# Nanobody recognition of a bacterial PIN domain-containing protein

The target is a bacterial PIN domain-containing protein: MYTLDTNAIIYYLNGDKDAVQFLNKILARPVTLYVSAMVEIELFSSKNVSQIELSNIEAILETTFNVPIDSRVARLAAKLRRDFNIKIPDSAIAATALLTNTTLITRNDKDFRKIPDLKLERI

The starting nanobody, numbered sequentially along its chain, is: QVQLQESGGGLVQPGGSLRLSCAASGSISSFAMLGWYRQPPGKQREWVATILRSGLIRYADSVKGRFAISRDNAKNTVYLQMNDLKPEDTAVYYCNAFSRAGHSWGQGTQVTVSS

Co-folded model of the target and the binder:
């Protein structure tokens, strides 16, 4: 089971070969996909998003379960931020993957590698 | 849960064409992703093509330019047009419908490309 980082979704929608191949490969089996509410903030914060692009983002999110940033997620994210000097968006995403006990799919794994219990798949 | 049934498979010579159909027991317009996968003899199931509800289409590199996925929401049917077929395209082809609620898979249709 997996948690998707913002860049994994963006690369899929842009047609990146590695992202497309990986995501469609994991979808060949029963899989649960989680997305932090922070990822939704980042996806819908892009300026100049066309209606087509918005429709593509919404279609991807319909394959996922949104995980809210409740107090449990927020306090774990705060701990990760303190312990590993990770920016707030990444700490919320990492906390989501840890609390769901899932592998985080990301292109930019540099900061996430600092978190020893976090399972990562770099696309 | 929507039930899916593939049809249109068969035996074809290299360079030939087939059109696969996947009939759904319910509305396909509610699924985020519709797609085709295939299982070659003795291999694991591999991805072929996907169409999002938004209309975005993606193909595996091995079939790009030869295969075309499409959907007809009024008929609740997904299609795979396969052109310029090669022996390596021999497989059982499965259609798939995916949403947050889970996967729906067909039972598969055999495609055999042989001289």
């Amino acid at each position: 089971m997996y948690t998707l980082d913002t860049n994994a979704i963006i690369y899929y929608l842009n047609g990146d070969k590695d992202a497309v191949q990986f995501l469609n490969k994991i979808l060949a089996r029963p899989v649960t996909l989680y997305v932090s509410a922070m990822v939704e903030i980042e996806l819908f914060s892009s300026k100049n998003v066309s209606q087509i692009e918005l429709s593509n983002i919404e279609a991807i999110l319909e394959t996922t379960f949104n995980v809210p940033i409740d107090s449990r997620v927020a306090r774990l994210a705060a701990k990760l931020r303190r312990d590993f000097n990770i920016k707030i968006p990444d700490s919320a995403i990492a906390a989501t993957a840890l609390l769901t006990n899932t592998t985080l799919i990301t292109r930019n794994d540099k900061d996430f590698r600092k978190i020893p219990d976090l399972k990562l798949e770099r696309i | 849960q929507v039930q899916l049934q593939e049809s249109g498979g068969g035996l074809v010579q290299p360079g030939g064409s087939l059109r696969l159909s996947c009939a759904a027991s319910g509305s396909i317009s509610s699924f985020a992703m519709l797609g085709w996968y295939r299982q070659p003899p003795g291999k694991q199931r591999e991805w072929v093509a996907t169409i999002l509800r938004s209309g975005l289409i993606r193909y595996a590199d091995s079939v790009k330019g030869r295969f075309a996925i499409s959907r007809d929401n009024a008929k609740n049917t997904v299609y795979l047009q396969m052109n310029d077929l090669k022996p390596e395209d021999t497989a059982v082809y499965y259609c798939n419908a995916f949403s947050r609620a889970g996967h729906s898979w067909g039972q598969g249709t055999q495609v055999t490309v042989s001289s």

All structures and binding effects described here are predicted, not measured.

The S54N/R100L variant is set against its parent, the starting nanobody, and its predicted binding is far inferior. Binder R100 hydrogen bonds to the backbone of target L61, E62 and T64, whereas leucine merely rests against E62. N54 also loses the serine's hydrogen bond to target N56. Either loss could matter.

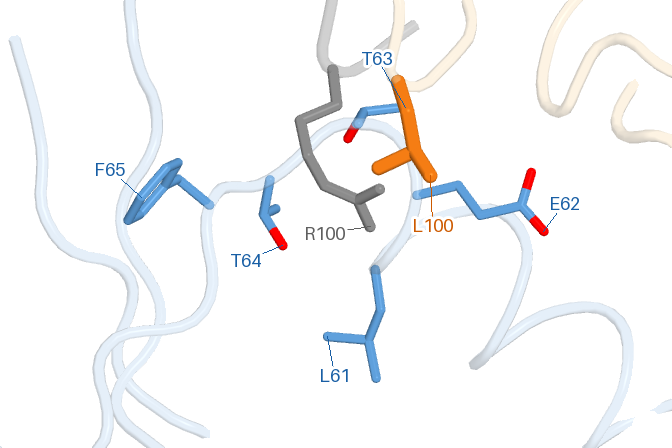
R100L beside target L61 to F65, with the old side chain gray, the new one orange and target residues blue. Throughout, dashed lines are the polar contacts of just the one model drawn; the text follows the consensus of the predictions, so the two can differ.

If L52Q and S54N are engineered into this binder, the target is expected to find it a much looser partner. In the parent, L52 lies against target A59 and I60, a nonpolar patch that may suit glutamine poorly. The design cannot be placed reliably, so its contacts are unknown.

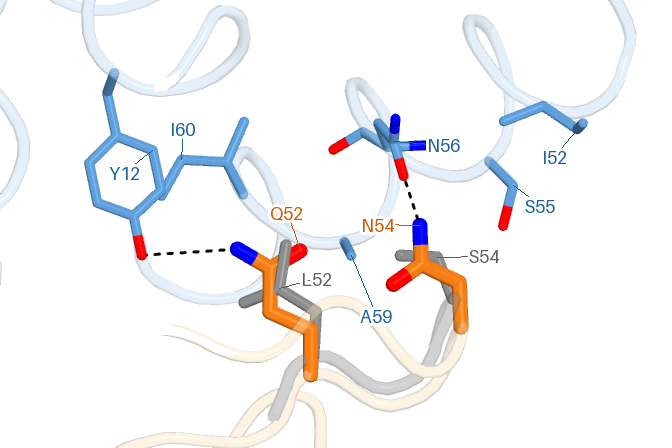
S54N and L52Q with target S55, N56, A59 and I60.

A32M, S54M and H103W together seem to hurt predicted binding badly. All three enlarge side chains that already touch the target, near E62, N56 and R29 respectively. Crowding is plausible, but no dependable model of the complex shows it.

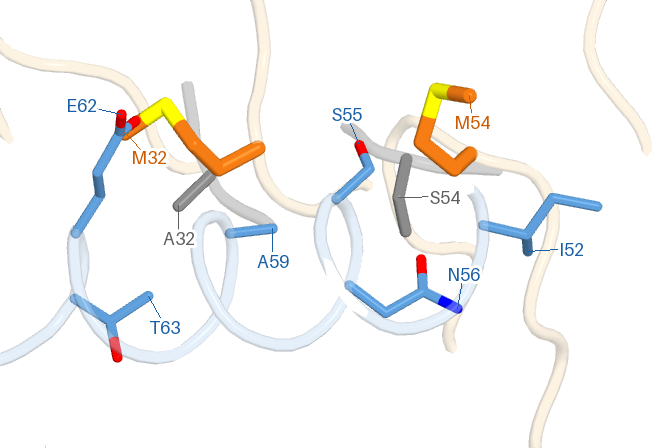
S54M and A32M with target S55, N56 and E62.

T50Q, S54Q and R58M are a probable wash in the prediction, and the parent stays. Hydrogen bonds to target N24, N56 and L13 disappear, as do some made by binder R100. In possible compensation, Q54 bonds to target S55 and M58 settles against target Y12 and V20.

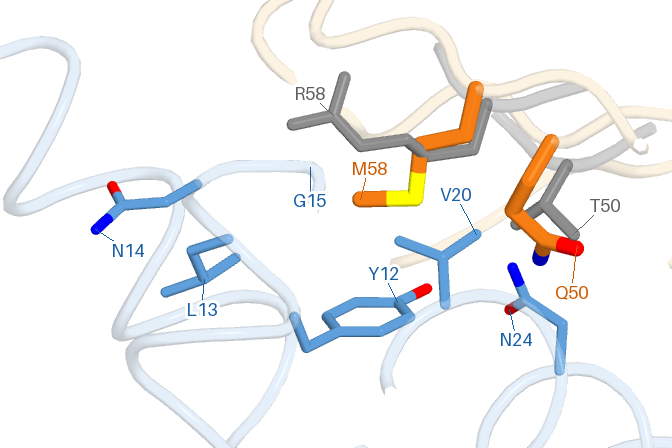
R58M and T50Q with target Y12, L13, V20 and N24.

Predicted binding with F98L and S99T worsens. L98 still meets target L27 and T63, while T99 loses the serine's faint contact with target E62 and T63. Contacts of binder A32, M33 and L52 also rearrange, leaving no clear single cause.

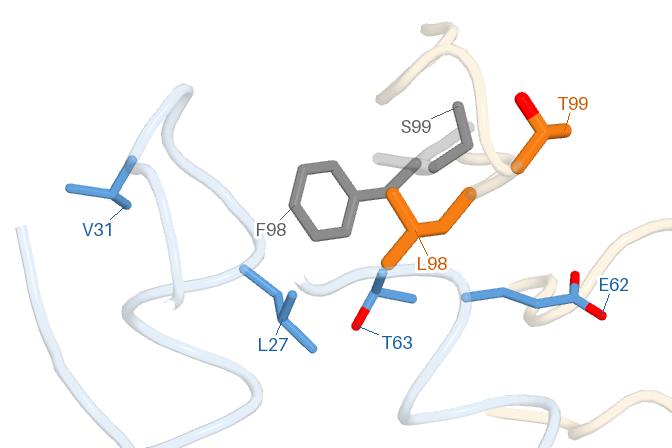
F98L and S99T with target L27, V31, E62 and T63.

Set against the parent, the R53H/L56V/R100K variant is computed to be inferior. H53 loses the salt bridge to target E62, V56 withdraws from target L13 and N56, and K100 makes none of the arginine's backbone bonds. The binder shifts on the target, even though position 100 keeps its charge.

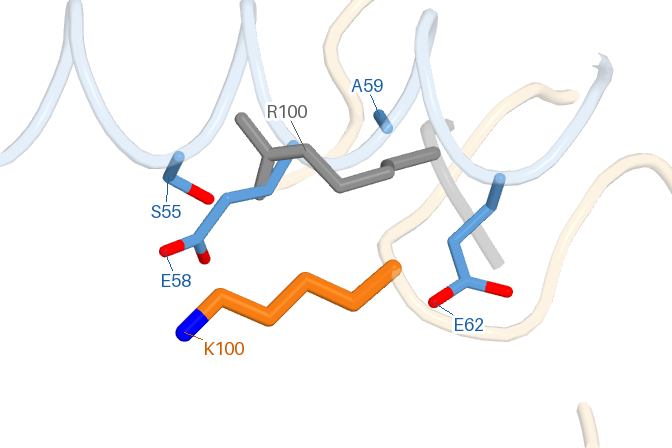
R100K with target S55, E58, A59 and E62, the old binder laid onto the new pose.

With L52F, R53S and H103N built in, the target is expected to find the binder an essentially unchanged partner, and the parent is retained. F52 keeps target A59 and I60 and adds Y12, S53 hydrogen bonds to target E62, and N103 preserves the bond to the backbone of target L27. The salt bridge thus appears replaceable in this setting.

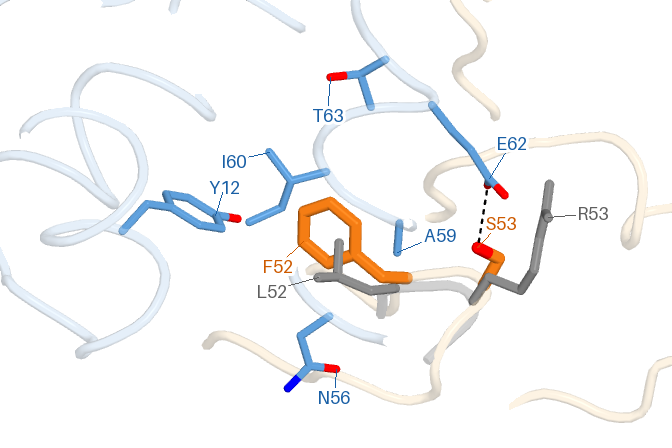
L52F and R53S with target Y12, A59, I60 and E62.

G102E and H103N seem to help predicted binding, and this design becomes the parent. The contacts do not explain the gain: E102 has no stable partner, and N103 only brushes target L27, R29 and P30, without the histidine's backbone bond. Longer-range attraction between the glutamate and target R29 is one conjecture.

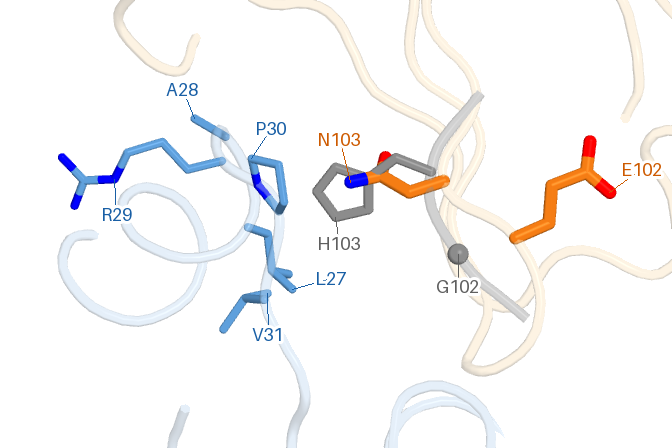
H103N and G102E with target L27 to V31.

S99K, R100Y and N103V bring a probable severe impairment in modelled binding. Y100 keeps the main-chain bond to target E62 but loses the arginine's bonds to target L61 and T64 and its packing along that segment. K99 only grazes target E62, and V103 makes no lasting contact. Tyrosine probably cannot replace the multiple hydrogen bond donors of arginine.

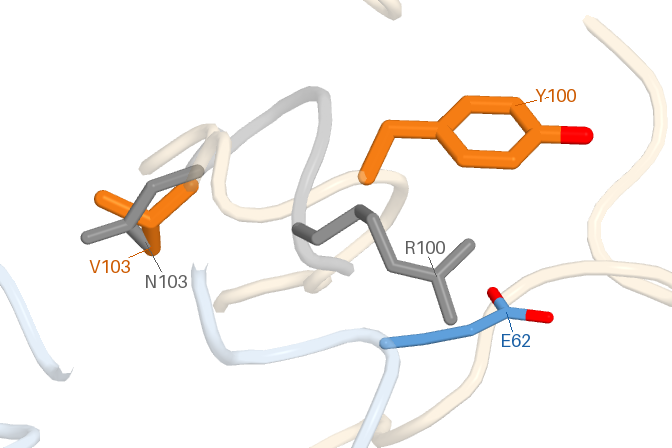
R100Y and N103V with target E62, the old binder laid onto the new pose.

Computed binding with R53Y and N103A worsens sharply. Y53 gives up the salt bridge to target E62 and only skims S55 and A59, while A103 loses the asparagine's light contacts. Unlike the earlier serine, tyrosine offers E62 no replacement bond, which may account for part of the difference.

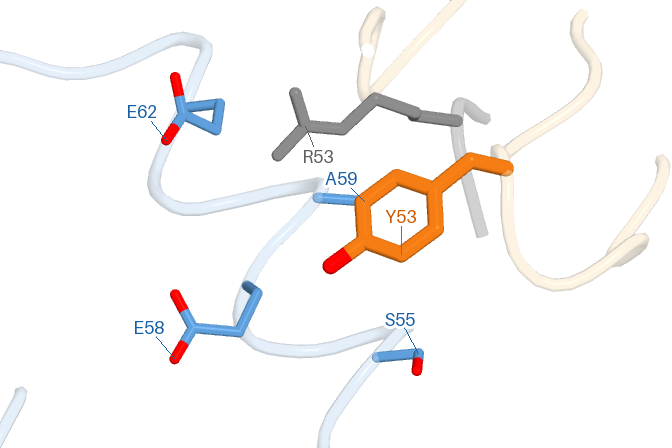
R53Y with target S55, E58, A59 and E62.

The M33F/R100M variant is compared with the parent, and its predicted binding is far inferior. F33 keeps target L27 and T63 and trades Y12 for I60, but M100 scarcely reaches target E62. Methionine has length without side-chain donors, so the lost backbone bonds are the likelier cause.

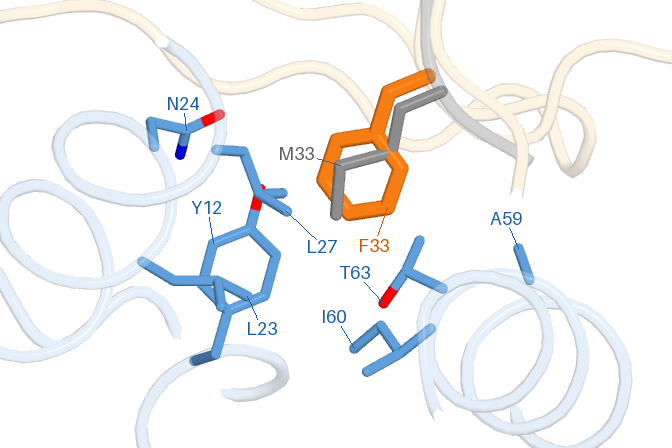
M33F with target Y12, L27, I60 and T63.

If A32E and R53I are introduced, the target is predicted to find the binder a far looser partner. Both parent residues contact target E62, so the pair removes a positive partner and may put a negative charge beside it. Repulsion is only an inference, since no reliable bound arrangement emerges.

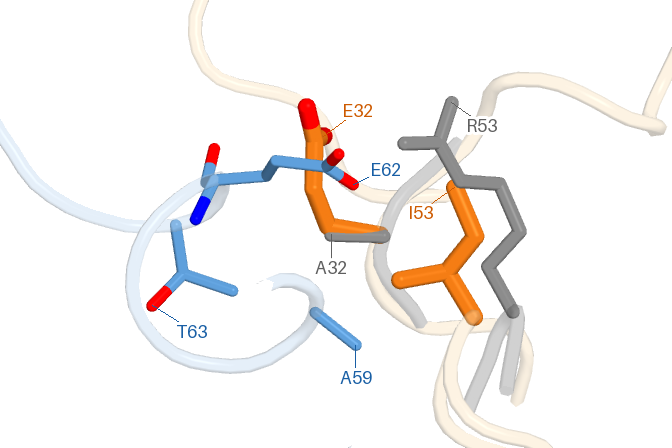
A32E and R53I with target A59, E62 and T63, the variant laid onto the earlier design's pose.

A32H with T50N seems to hurt computed binding severely. In the parent, A32 sits against target E62 and T50 hydrogen bonds to target N24. Histidine may be too bulky there, but the placement is too uncertain to read new contacts.

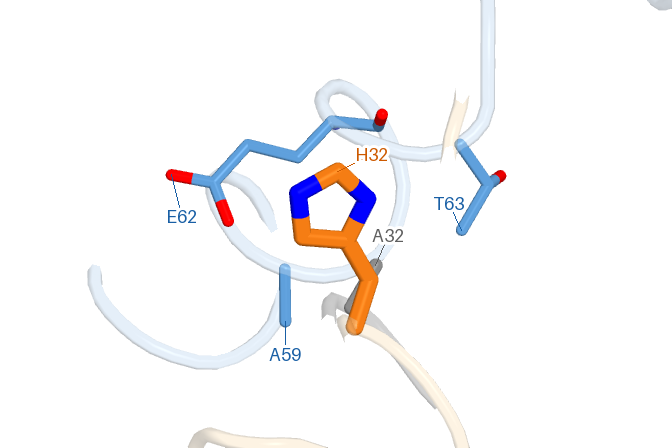
A32H with target A59, E62 and T63.

S54Q and S99Y amount to a large predicted impairment. Q54 touches target S55 but loses the bond to N56, and Y99 finds no steady partner. Because S54Q appeared earlier in a neutral combination, the tyrosine or the different context may be responsible.

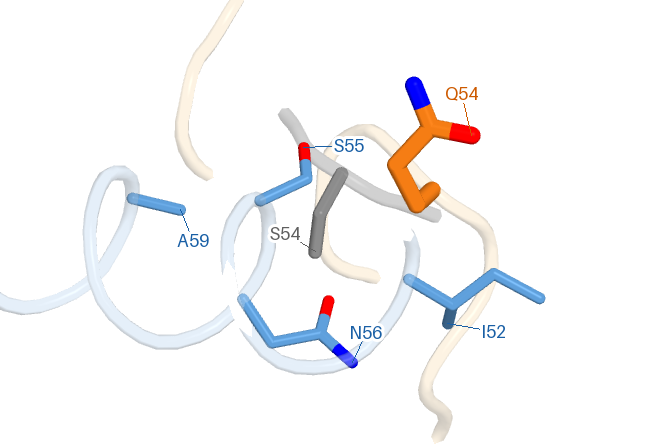
S54Q with target I52, S55, N56 and A59.

Predicted binding with F98L, S99N and A101Y improves, and all three pass into the new parent. Y101 lies against target F65, an aromatic contact that alanine lacked, and binder N103 gains a bond to the backbone of target L27. L98 keeps target L27 and T63 but loses V31, while N99 remains peripheral. The ring contact is an appealing explanation, though no design isolates it.

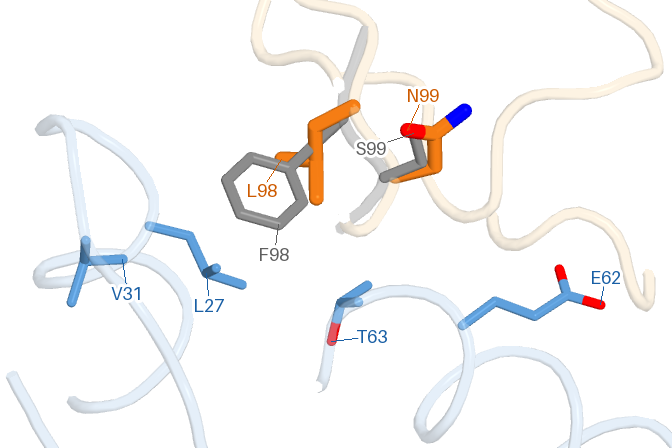
F98L and S99N with target L27, V31, E62 and T63.

Against this parent, the L98I/N99K/N103V variant is predicted to be inferior. I98 retains target L27 and T63, and K99 hardly meets the target. V103 loses the bond to target L27, and binder R100 loses its packing against target T63, T64 and F65, suggesting a disturbance along the CDR3 loop.

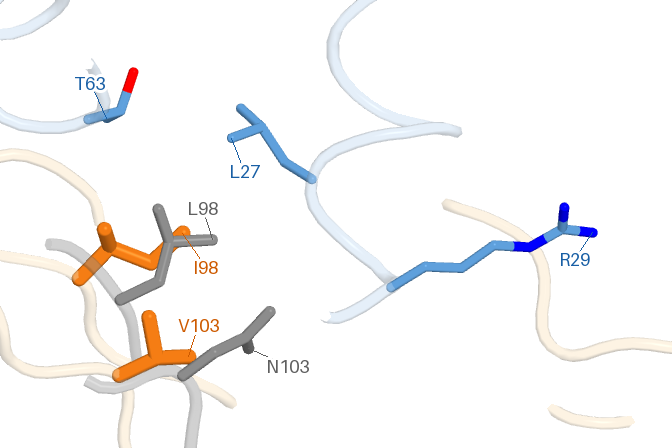
L98I and N103V with target L27, R29 and T63.

With L56Y, R100S and Y101F installed, the target is expected to find the binder a much looser partner. Y56 gains bonds to the backbone of target Y12 and L13, but S100 keeps only the main-chain bond to target E62, and F101 leaves target F65. Binder T50 and R58 also lose hydrogen bonds. The losses apparently outweigh the gain.

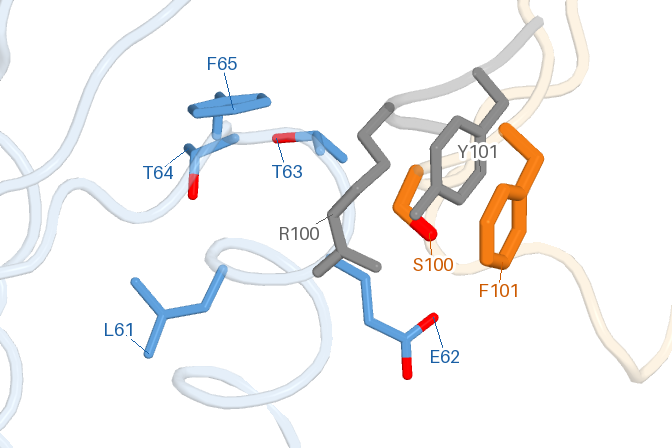
R100S and Y101F with target L61 to F65.

S54R with R100K seems to hurt modelled binding greatly. K100 reproduces much of the arginine's contact, including bonds to target E62 and T64, but misses L61. R54 keeps target S55 and loses N56. These modest changes do not fully explain so large a decline.

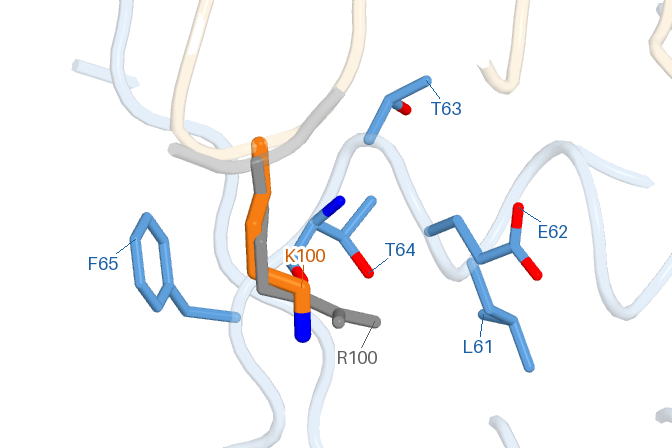
R100K with target L61 to F65.

Predicted binding with L56Y and R58G holds, and the parent stays. Glycine surrenders the arginine's contacts with target L13, G15 and V20, and binder T50 and N103 lose hydrogen bonds. Y56 bonds to the backbone of target Y12 and leans on L13, which may compensate.

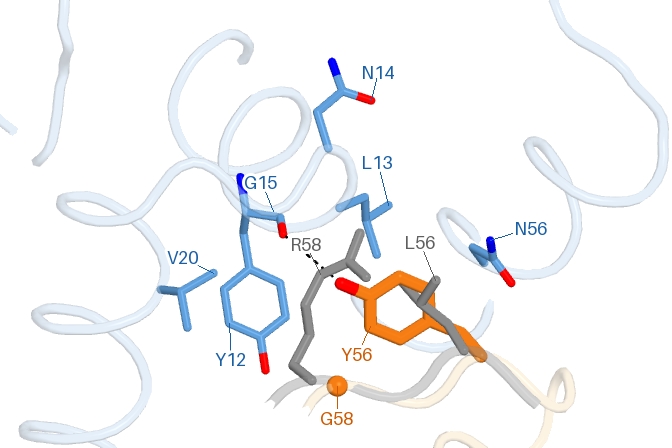
L56Y and R58G with target Y12, L13, G15, V20 and N56.

The best design overall carries F98L, S99N, A101Y, G102E and H103N, and is predicted to bind better than the start, with a confidently modelled interface: QVQLQESGGGLVQPGGSLRLSCAASGSISSFAMLGWYRQPPGKQREWVATILRSGLIRYADSVKGRFAISRDNAKNTVYLQMNDLKPEDTAVYYCNALNRYENSWGQGTQVTVSS

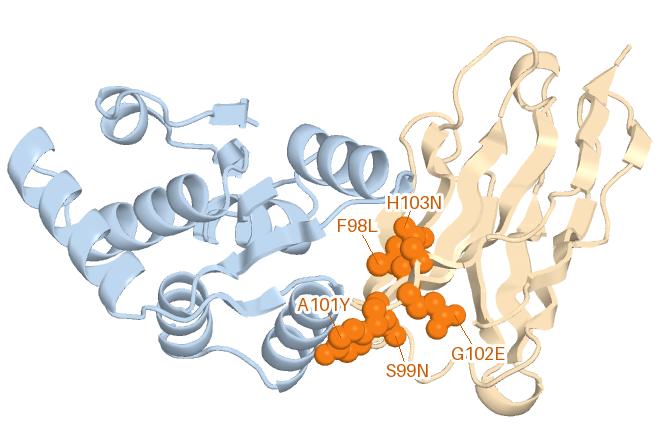
The final complex, with the target pale blue, the binder pale orange and side chains that differ from the start as orange spheres.

The predictions favor a binder that grips target L61 to F65. Arginine at binder position 100 supplies hydrogen bonds to that backbone, and every design replacing it fares worse, even with lysine, although always alongside other substitutions. Near target E62, the predictions favor a small residue at binder position 32 and a salt bridge or hydrogen bond from position 53. Nonpolar binder residues at 33, 52 and 98 cover target L27, A59, I60 and T63, and binder S54 suits target N56.

The predicted gains come from combinations in CDR3: E102 with N103, then L98 and N99 with Y101, whose ring meets target F65. Binder positions 56 and 58 tolerate some joint change. The predictions disfavor designs with bulky or acidic residues at binder position 32, lysine or tyrosine at 99, or valine or alanine at 103, though none of these is tested alone.